# Interface mutations in a minibinder against an Arachnia TY-Chap central domain-containing protein

The binder covered a surface built mostly of β-strands on the TY-Chap central domain-containing protein from Arachnia, where hydrophobic side chains lay among acidic and basic ones.

Target sequence: MKPDPAALFKVQNLLLKIDSNLQKADENTFTLRYGSARAFIWVNTEDDASFVTIEIPVLRDLRLTPDLLKFVAFDNSYALGHLYLEDLNGSLVMEFRHTLMVKNLTAETLTWAAIGMLKSADSDGPALKKRFGGQLSHEG

Starting sequence of the 69-residue helical binder: SEEKERIYEEAKAMIRELMKKIGSKELEEEALDKAKQIYNLAINNPEITPFFTWYLLMKLIKFYANYYL

Modelled complex:
Amino acid sequence: MKPDPAALFKVQNLLLKIDSNLQKADENTFTLRYGSARAFIWVNTEDDASFVTIEIPVLRDLRLTPDLLKFVAFDNSYALGHLYLEDLNGSLVMEFRHTLMVKNLTAETLTWAAIGMLKSADSDGPALKKRFGGQLSHEG
Amino acid sequence: SEEKERIYEEAKAMIRELMKKIGSKELEEEALDKAKQIYNLAINNPEITPFFTWYLLMKLIKFYANYYL
């Protein structure tokens, strides 16, 4: 489904303030890097409201263990965004995810969310791999 | 880049298989074009890893499966 063009342009312009070399994966989707972490950022529109979603994959090929489930359910204490588990075609992926409404979005709120989440992923990725295994996004 | 190419070829095969179930030539062409855009981004930017290339392609495939299937 194609997002509202005005919302898309607003998000794109706000992201350009964060990274003047902003890269697009397709017309609705952008990527942004901080350190070892990279975000997938996409825009959608539903029922007259538009949203921007920030997703940052940290690990793939995880095993679903009680320790991992307890961590995601109970110890997920990040200021912005939460860690989720997603099955992508047979691979269990750990990722940060957060969604914002576009209507009142500002450069400051988008930067706080996107860069804050990227900093968490960059900082915590190695420790998460040490505890849960899998493959880090920047390793290959 | 060999790993990125392998990932891309596998993603194209997955898209074609998904589109047999959906039954739309138009959506197949659209999805394959988006996959090509992702691949071109990945091969032109070495800092985009094979992992992230795979991630983008799997998210694309999941979008079409969830929305149209």

All structures and binding effects described here were computed, and none was measured. Each mutant was compared with the baseline, the best design up to that point. Mutations were always in the binder, and the contact partners named for them belong to the target.

## Helix 3 and the acidic strands

K62Y replaced a helix 3 lysine that formed a salt bridge with target Glu86. Predicted binding held steady, and the baseline was kept. The tyrosine rested against Leu88, so new hydrophobic contact may have offset the lost charge pairing.

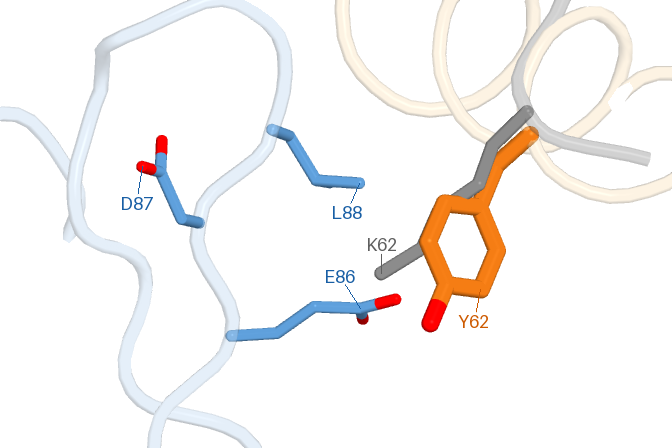
K62Y is shown with the old side chain in gray, the new one in orange, and target Glu86, Asp87 and Leu88 in blue. Here and below, any dashes link polar atoms that lie close in one sampled model; the description keeps to bonds found in a majority of the models.

K59H altered a helix 3 lysine that paired with target Glu55 and Glu86, touched Phe40 and Leu88, and lay near the similarly charged Arg97. With K59H in place, modelled binding was far weaker than for the baseline. Histidine kept the Leu88 contact and hydrogen-bonded to Glu55, but the salt bridges disappeared. A shorter, mostly neutral side chain probably served this acidic patch poorly.

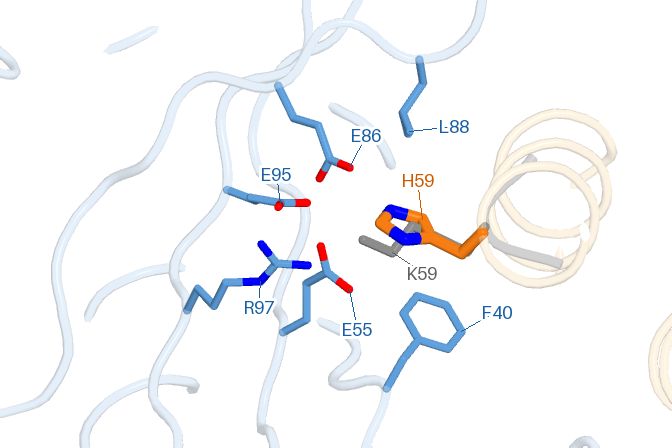
K59H is shown with target Phe40, Glu55, Glu86, Leu88, Glu95 and Arg97.

## Helices 2 and 3 across the strands

L41F changed a helix 2 leucine that lay against target Gln23 and Ala25. When assessed against the target, this mutant was predicted to bind more strongly, and it became the baseline. Phenylalanine retained those partners and added Lys24 and Thr31, suggesting that its broad ring covered the strands more fully. Contacts also shifted elsewhere, including a new salt bridge from binder Glu47 to target Arg33.

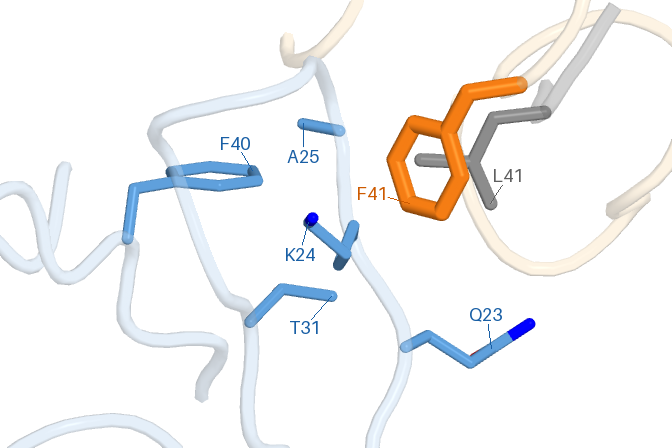
L41F is shown with target Gln23, Lys24, Ala25, Thr31 and Phe40.

K59H was then made in the L41F background, where binder Lys59 paired with target Glu55, Glu86 and Glu95. The binder with K59H fell far short of the baseline in predicted binding. Histidine touched Trp42 and Leu88 and hydrogen-bonded to Glu55 and Glu86, which apparently could not replace a full positive charge among the carboxylates.

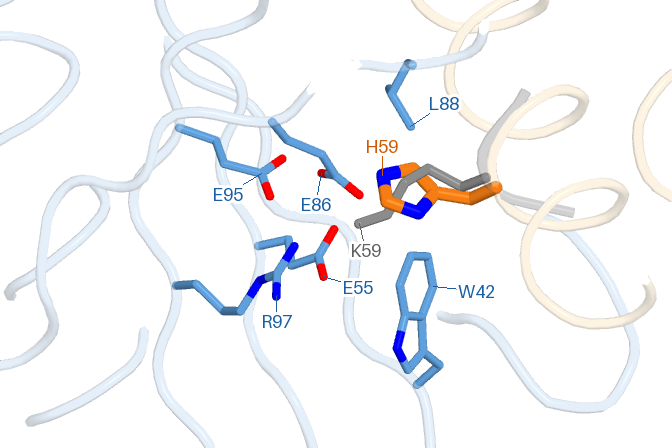
K59H is shown with target Trp42, Glu55, Glu86, Leu88, Glu95 and Arg97.

## Around target Arg38 and Phe40

I48W enlarged an isoleucine that touched target Arg38 from the loop between helices 2 and 3. In simulations of the complex, the mutant bound far less favorably than the baseline. Tryptophan reached Ala25, Thr31 and Phe40 as well as Arg38, so the contacts did not explain the loss. Its bulk may have been hard to accommodate.

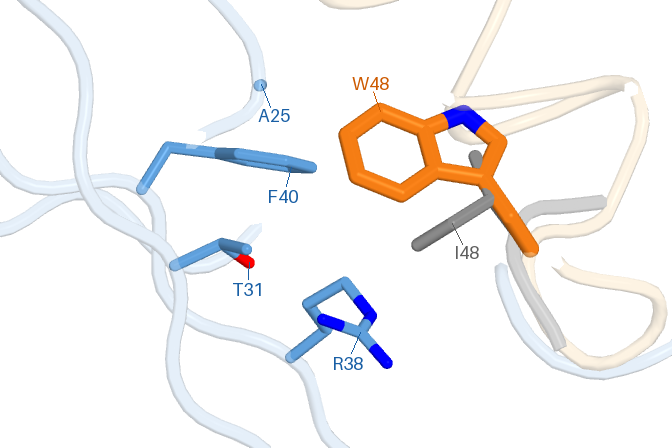
I48W is shown with target Ala25, Thr31, Arg38 and Phe40.

L56F replaced a helix 3 leucine that leaned on target Phe40. Computed binding worsened sharply. The new ring kept that partner and also met Ala25 and Thr29. These contacts gave no clear reason for the decline, although crowding was a possibility.

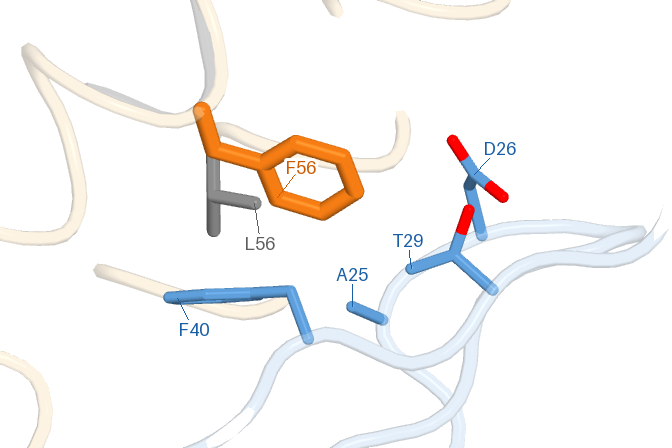
L56F is shown with target Ala25, Asp26, Thr29 and Phe40.

## Acidic sites and the surface around target Leu88

K34G removed a helix 2 side chain that formed a salt bridge with Glu27 in a target loop. With K34G in place, predicted binding was weaker than for the baseline. Glycine made no lasting contact with the target. The missing charge pair was the likely cause, and glycine may also have loosened the helix.

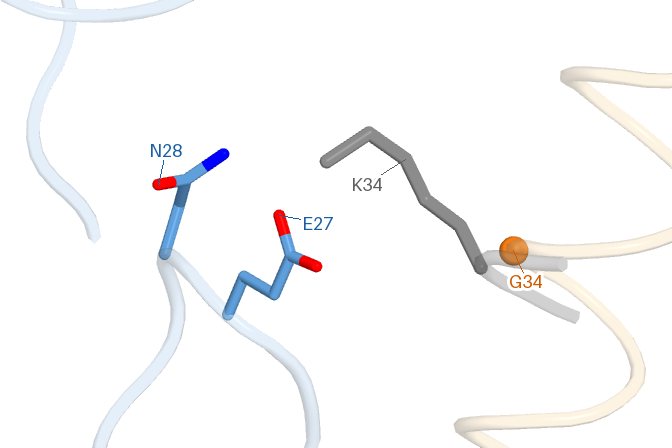
K34G is shown with target Glu27 and Asn28.

K59Y substituted an aromatic residue for the lysine held by target Glu55, Glu86 and Glu95. On assessment, the mutant was predicted to bind far less strongly than the baseline. It could not be placed reliably on the target, leaving its contacts unknown. As with histidine, loss of the positive charge was a plausible cause.

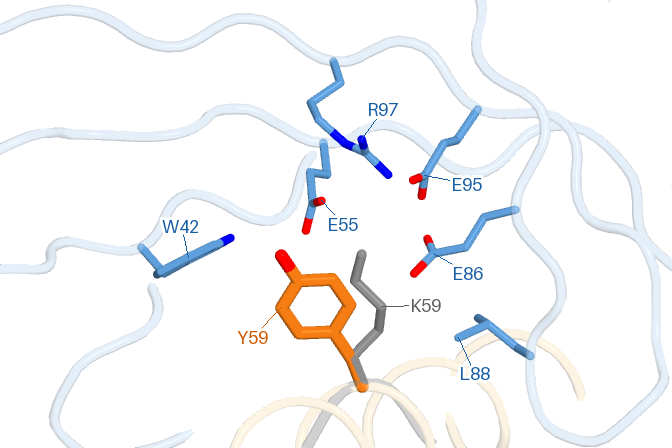
K59Y is overlaid on the baseline's pose, with target Trp42, Glu55, Glu86, Leu88, Glu95 and Arg97.

W54S shortened a helix 3 tryptophan that covered target Arg60, Leu88, Ser91 and Val93. The binder with W54S was predicted to underperform the baseline by a wide margin. No dependable bound arrangement emerged, but serine was presumably too small to cover this partly hydrophobic surface.

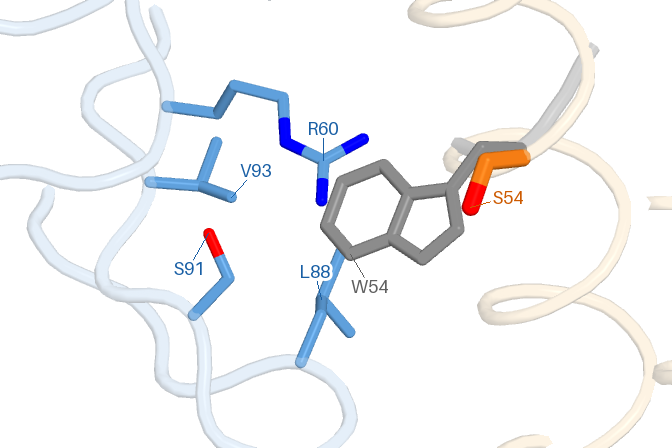
W54S is overlaid on the baseline's pose, with target Arg60, Leu88, Ser91 and Val93.

## The binder loop and the start of helix 3

E47Y exchanged a loop glutamate that formed salt bridges with target Arg33 and Arg38. In the modelled complex, this mutant bound less favorably than the baseline. Tyrosine merely lay against Arg33, suggesting that the arginines were better matched by a negative charge.

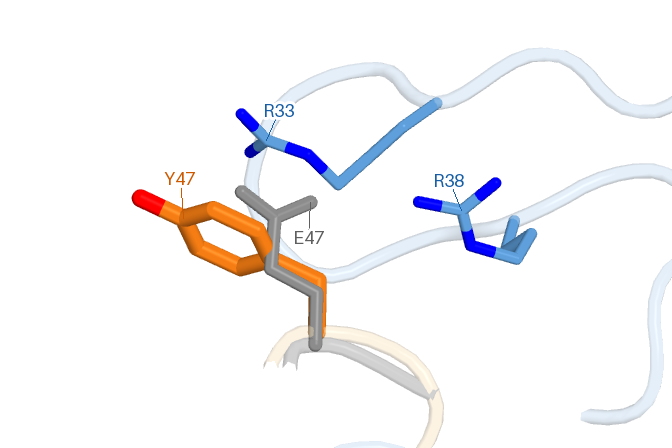
E47Y is shown with target Arg33 and Arg38.

I48T put a smaller, polar residue in place of the isoleucine beside target Arg38. Predicted binding worsened. Threonine hydrogen-bonded to Arg38, which seemingly did not make up for the lost nonpolar contact. Together with I48W, this pointed to a preference for a medium-sized hydrophobic side chain.

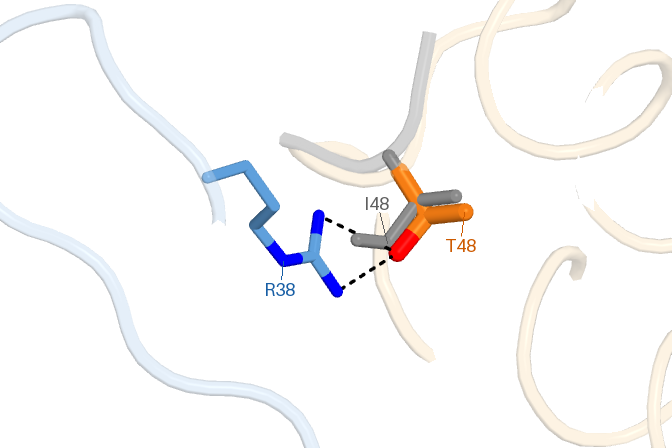
I48T is shown with target Arg38.

F51D replaced a phenylalanine early in helix 3 that contacted target Pro57, Leu59, Arg60, Leu136 and Ser137 and shared a backbone hydrogen bond with Gly140. With F51D in place, computed binding was weaker than for the baseline. Aspartate paired with Arg60, hydrogen-bonded to Gln135 and still touched Ser137. These gains were probably outweighed by the loss of hydrophobic contact and of the salt bridges made by binder Glu47.

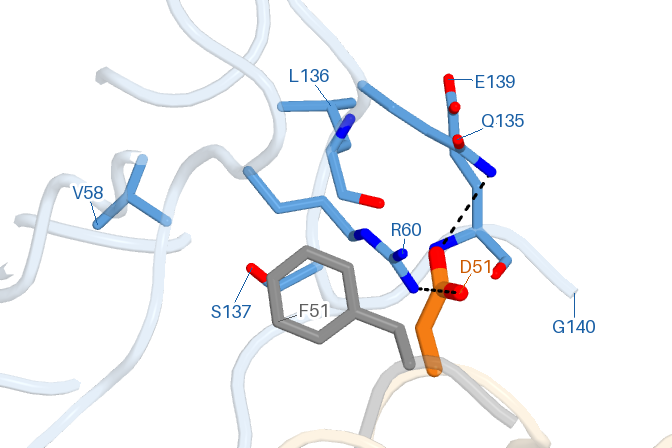
F51D is shown with nearby target residues, including Arg60, Gln135, Leu136, Ser137 and Gly140.

W54H introduced a smaller ring where tryptophan had covered target Arg60, Leu88, Ser91 and Val93. Assessed against the target, the mutant was expected to bind about as strongly as the baseline, and it was not carried forward. Histidine hydrogen-bonded to the Leu88 backbone. Unlike serine, it may have reached far enough to trade packing for a polar contact.

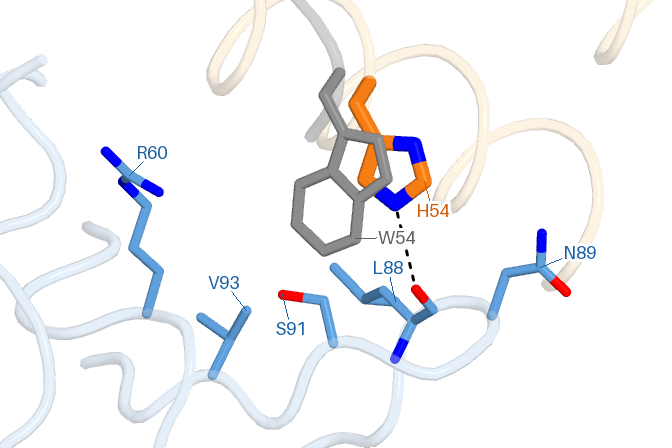
W54H is shown with target Arg60, Leu88, Asn89, Ser91 and Val93.

## The flanks of the interface

K34R exchanged the helix 2 lysine paired with target Glu27 for another basic residue. The binder with K34R was predicted to outbind the baseline and replaced it, with L41F retained. Arginine formed its salt bridge with Asp26 instead, while binder Gln37 gained a hydrogen bond to target Glu27 and binder Leu56 met target Ala25. The longer side chain may have seated the helix better, even though binder Asp33 now lay near the negative charge of Glu27.

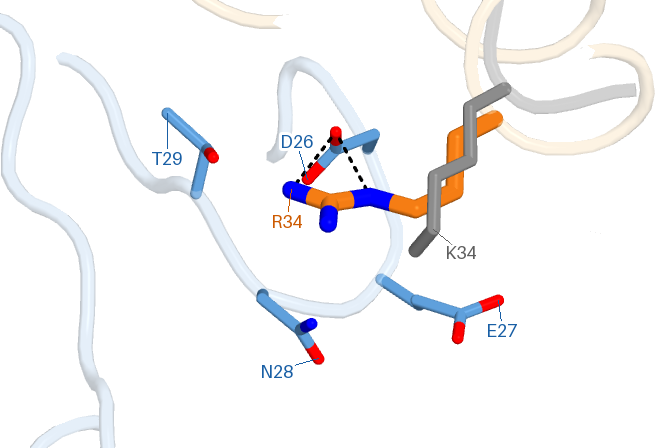
K34R is shown with target Asp26, Glu27, Asn28 and Thr29.

W54Y altered the tryptophan that, in this baseline, touched target Leu88 and Ser91. In simulations of the complex, the mutant bound about as favorably as the baseline, which was kept. Like histidine, tyrosine hydrogen-bonded to the Leu88 backbone, suggesting that the site accepted various aromatic rings bearing a polar group.

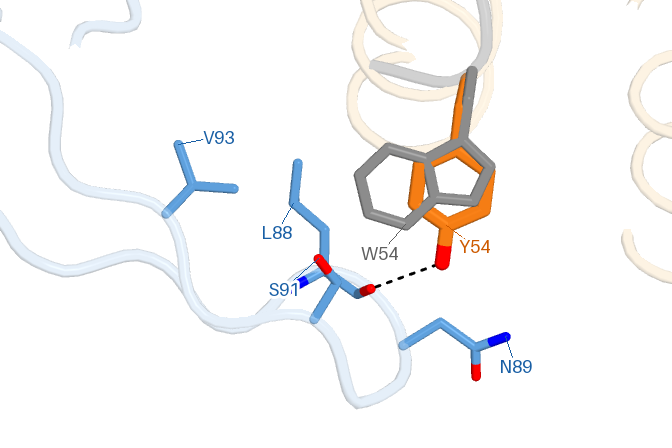
W54Y is shown with target Leu88, Asn89, Ser91 and Val93.

E47D shortened the loop glutamate that paired with target Arg33 and Arg38. Predicted binding stayed about level, and the mutation was not adopted. Aspartate paired only with Arg33, so keeping a negative charge appeared to matter more than reaching Arg38.

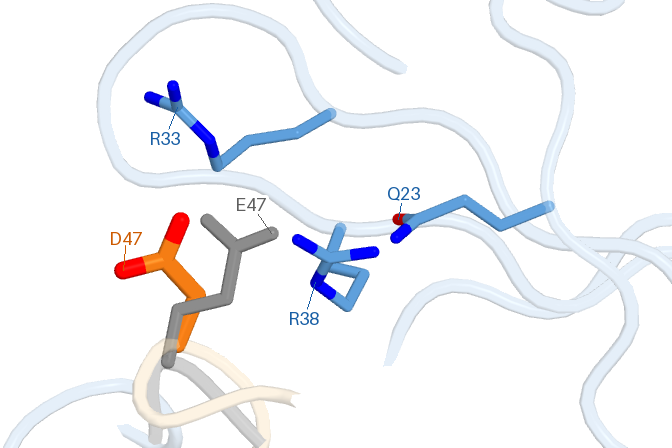
E47D is shown with target Gln23, Arg33 and Arg38.

## The interface as a whole

The best design carried L41F and K34R. It was predicted to bind far better than the starting design, and its interface was modelled with confidence.

Final sequence: SEEKERIYEEAKAMIRELMKKIGSKELEEEALDRAKQIYNFAINNPEITPFFTWYLLMKLIKFYANYYL

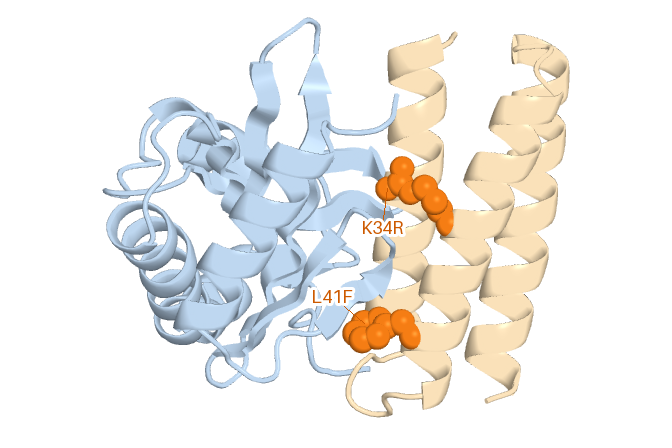
The whole final complex is shown with the target in pale blue, the binder in pale orange, and the side chains changed by L41F and K34R as orange spheres.

The predictions favored a binder that matched the target's charges: Lys59 among target Glu55, Glu86 and Glu95, arginine at position 34 beside target Asp26, and an acidic residue at 47 facing target Arg33. They also favored phenylalanine at binder positions 41 and 51, an aromatic ring at 54, and the medium-sized aliphatic residues Ile48 and Leu56. Position 62 accepted lysine or tyrosine. Binder Phe52 and Tyr55 covered target Phe40 and Pro57, but were never varied.

The predictions argued against removing the charge at binder positions 34, 47 or especially 59, placing bulky rings at 48 or 56, and using small polar residues at 48, 51 or 54. Extra contacts alone were a poor guide to predicted binding, which appeared to depend on a side chain's size and charge suiting its site.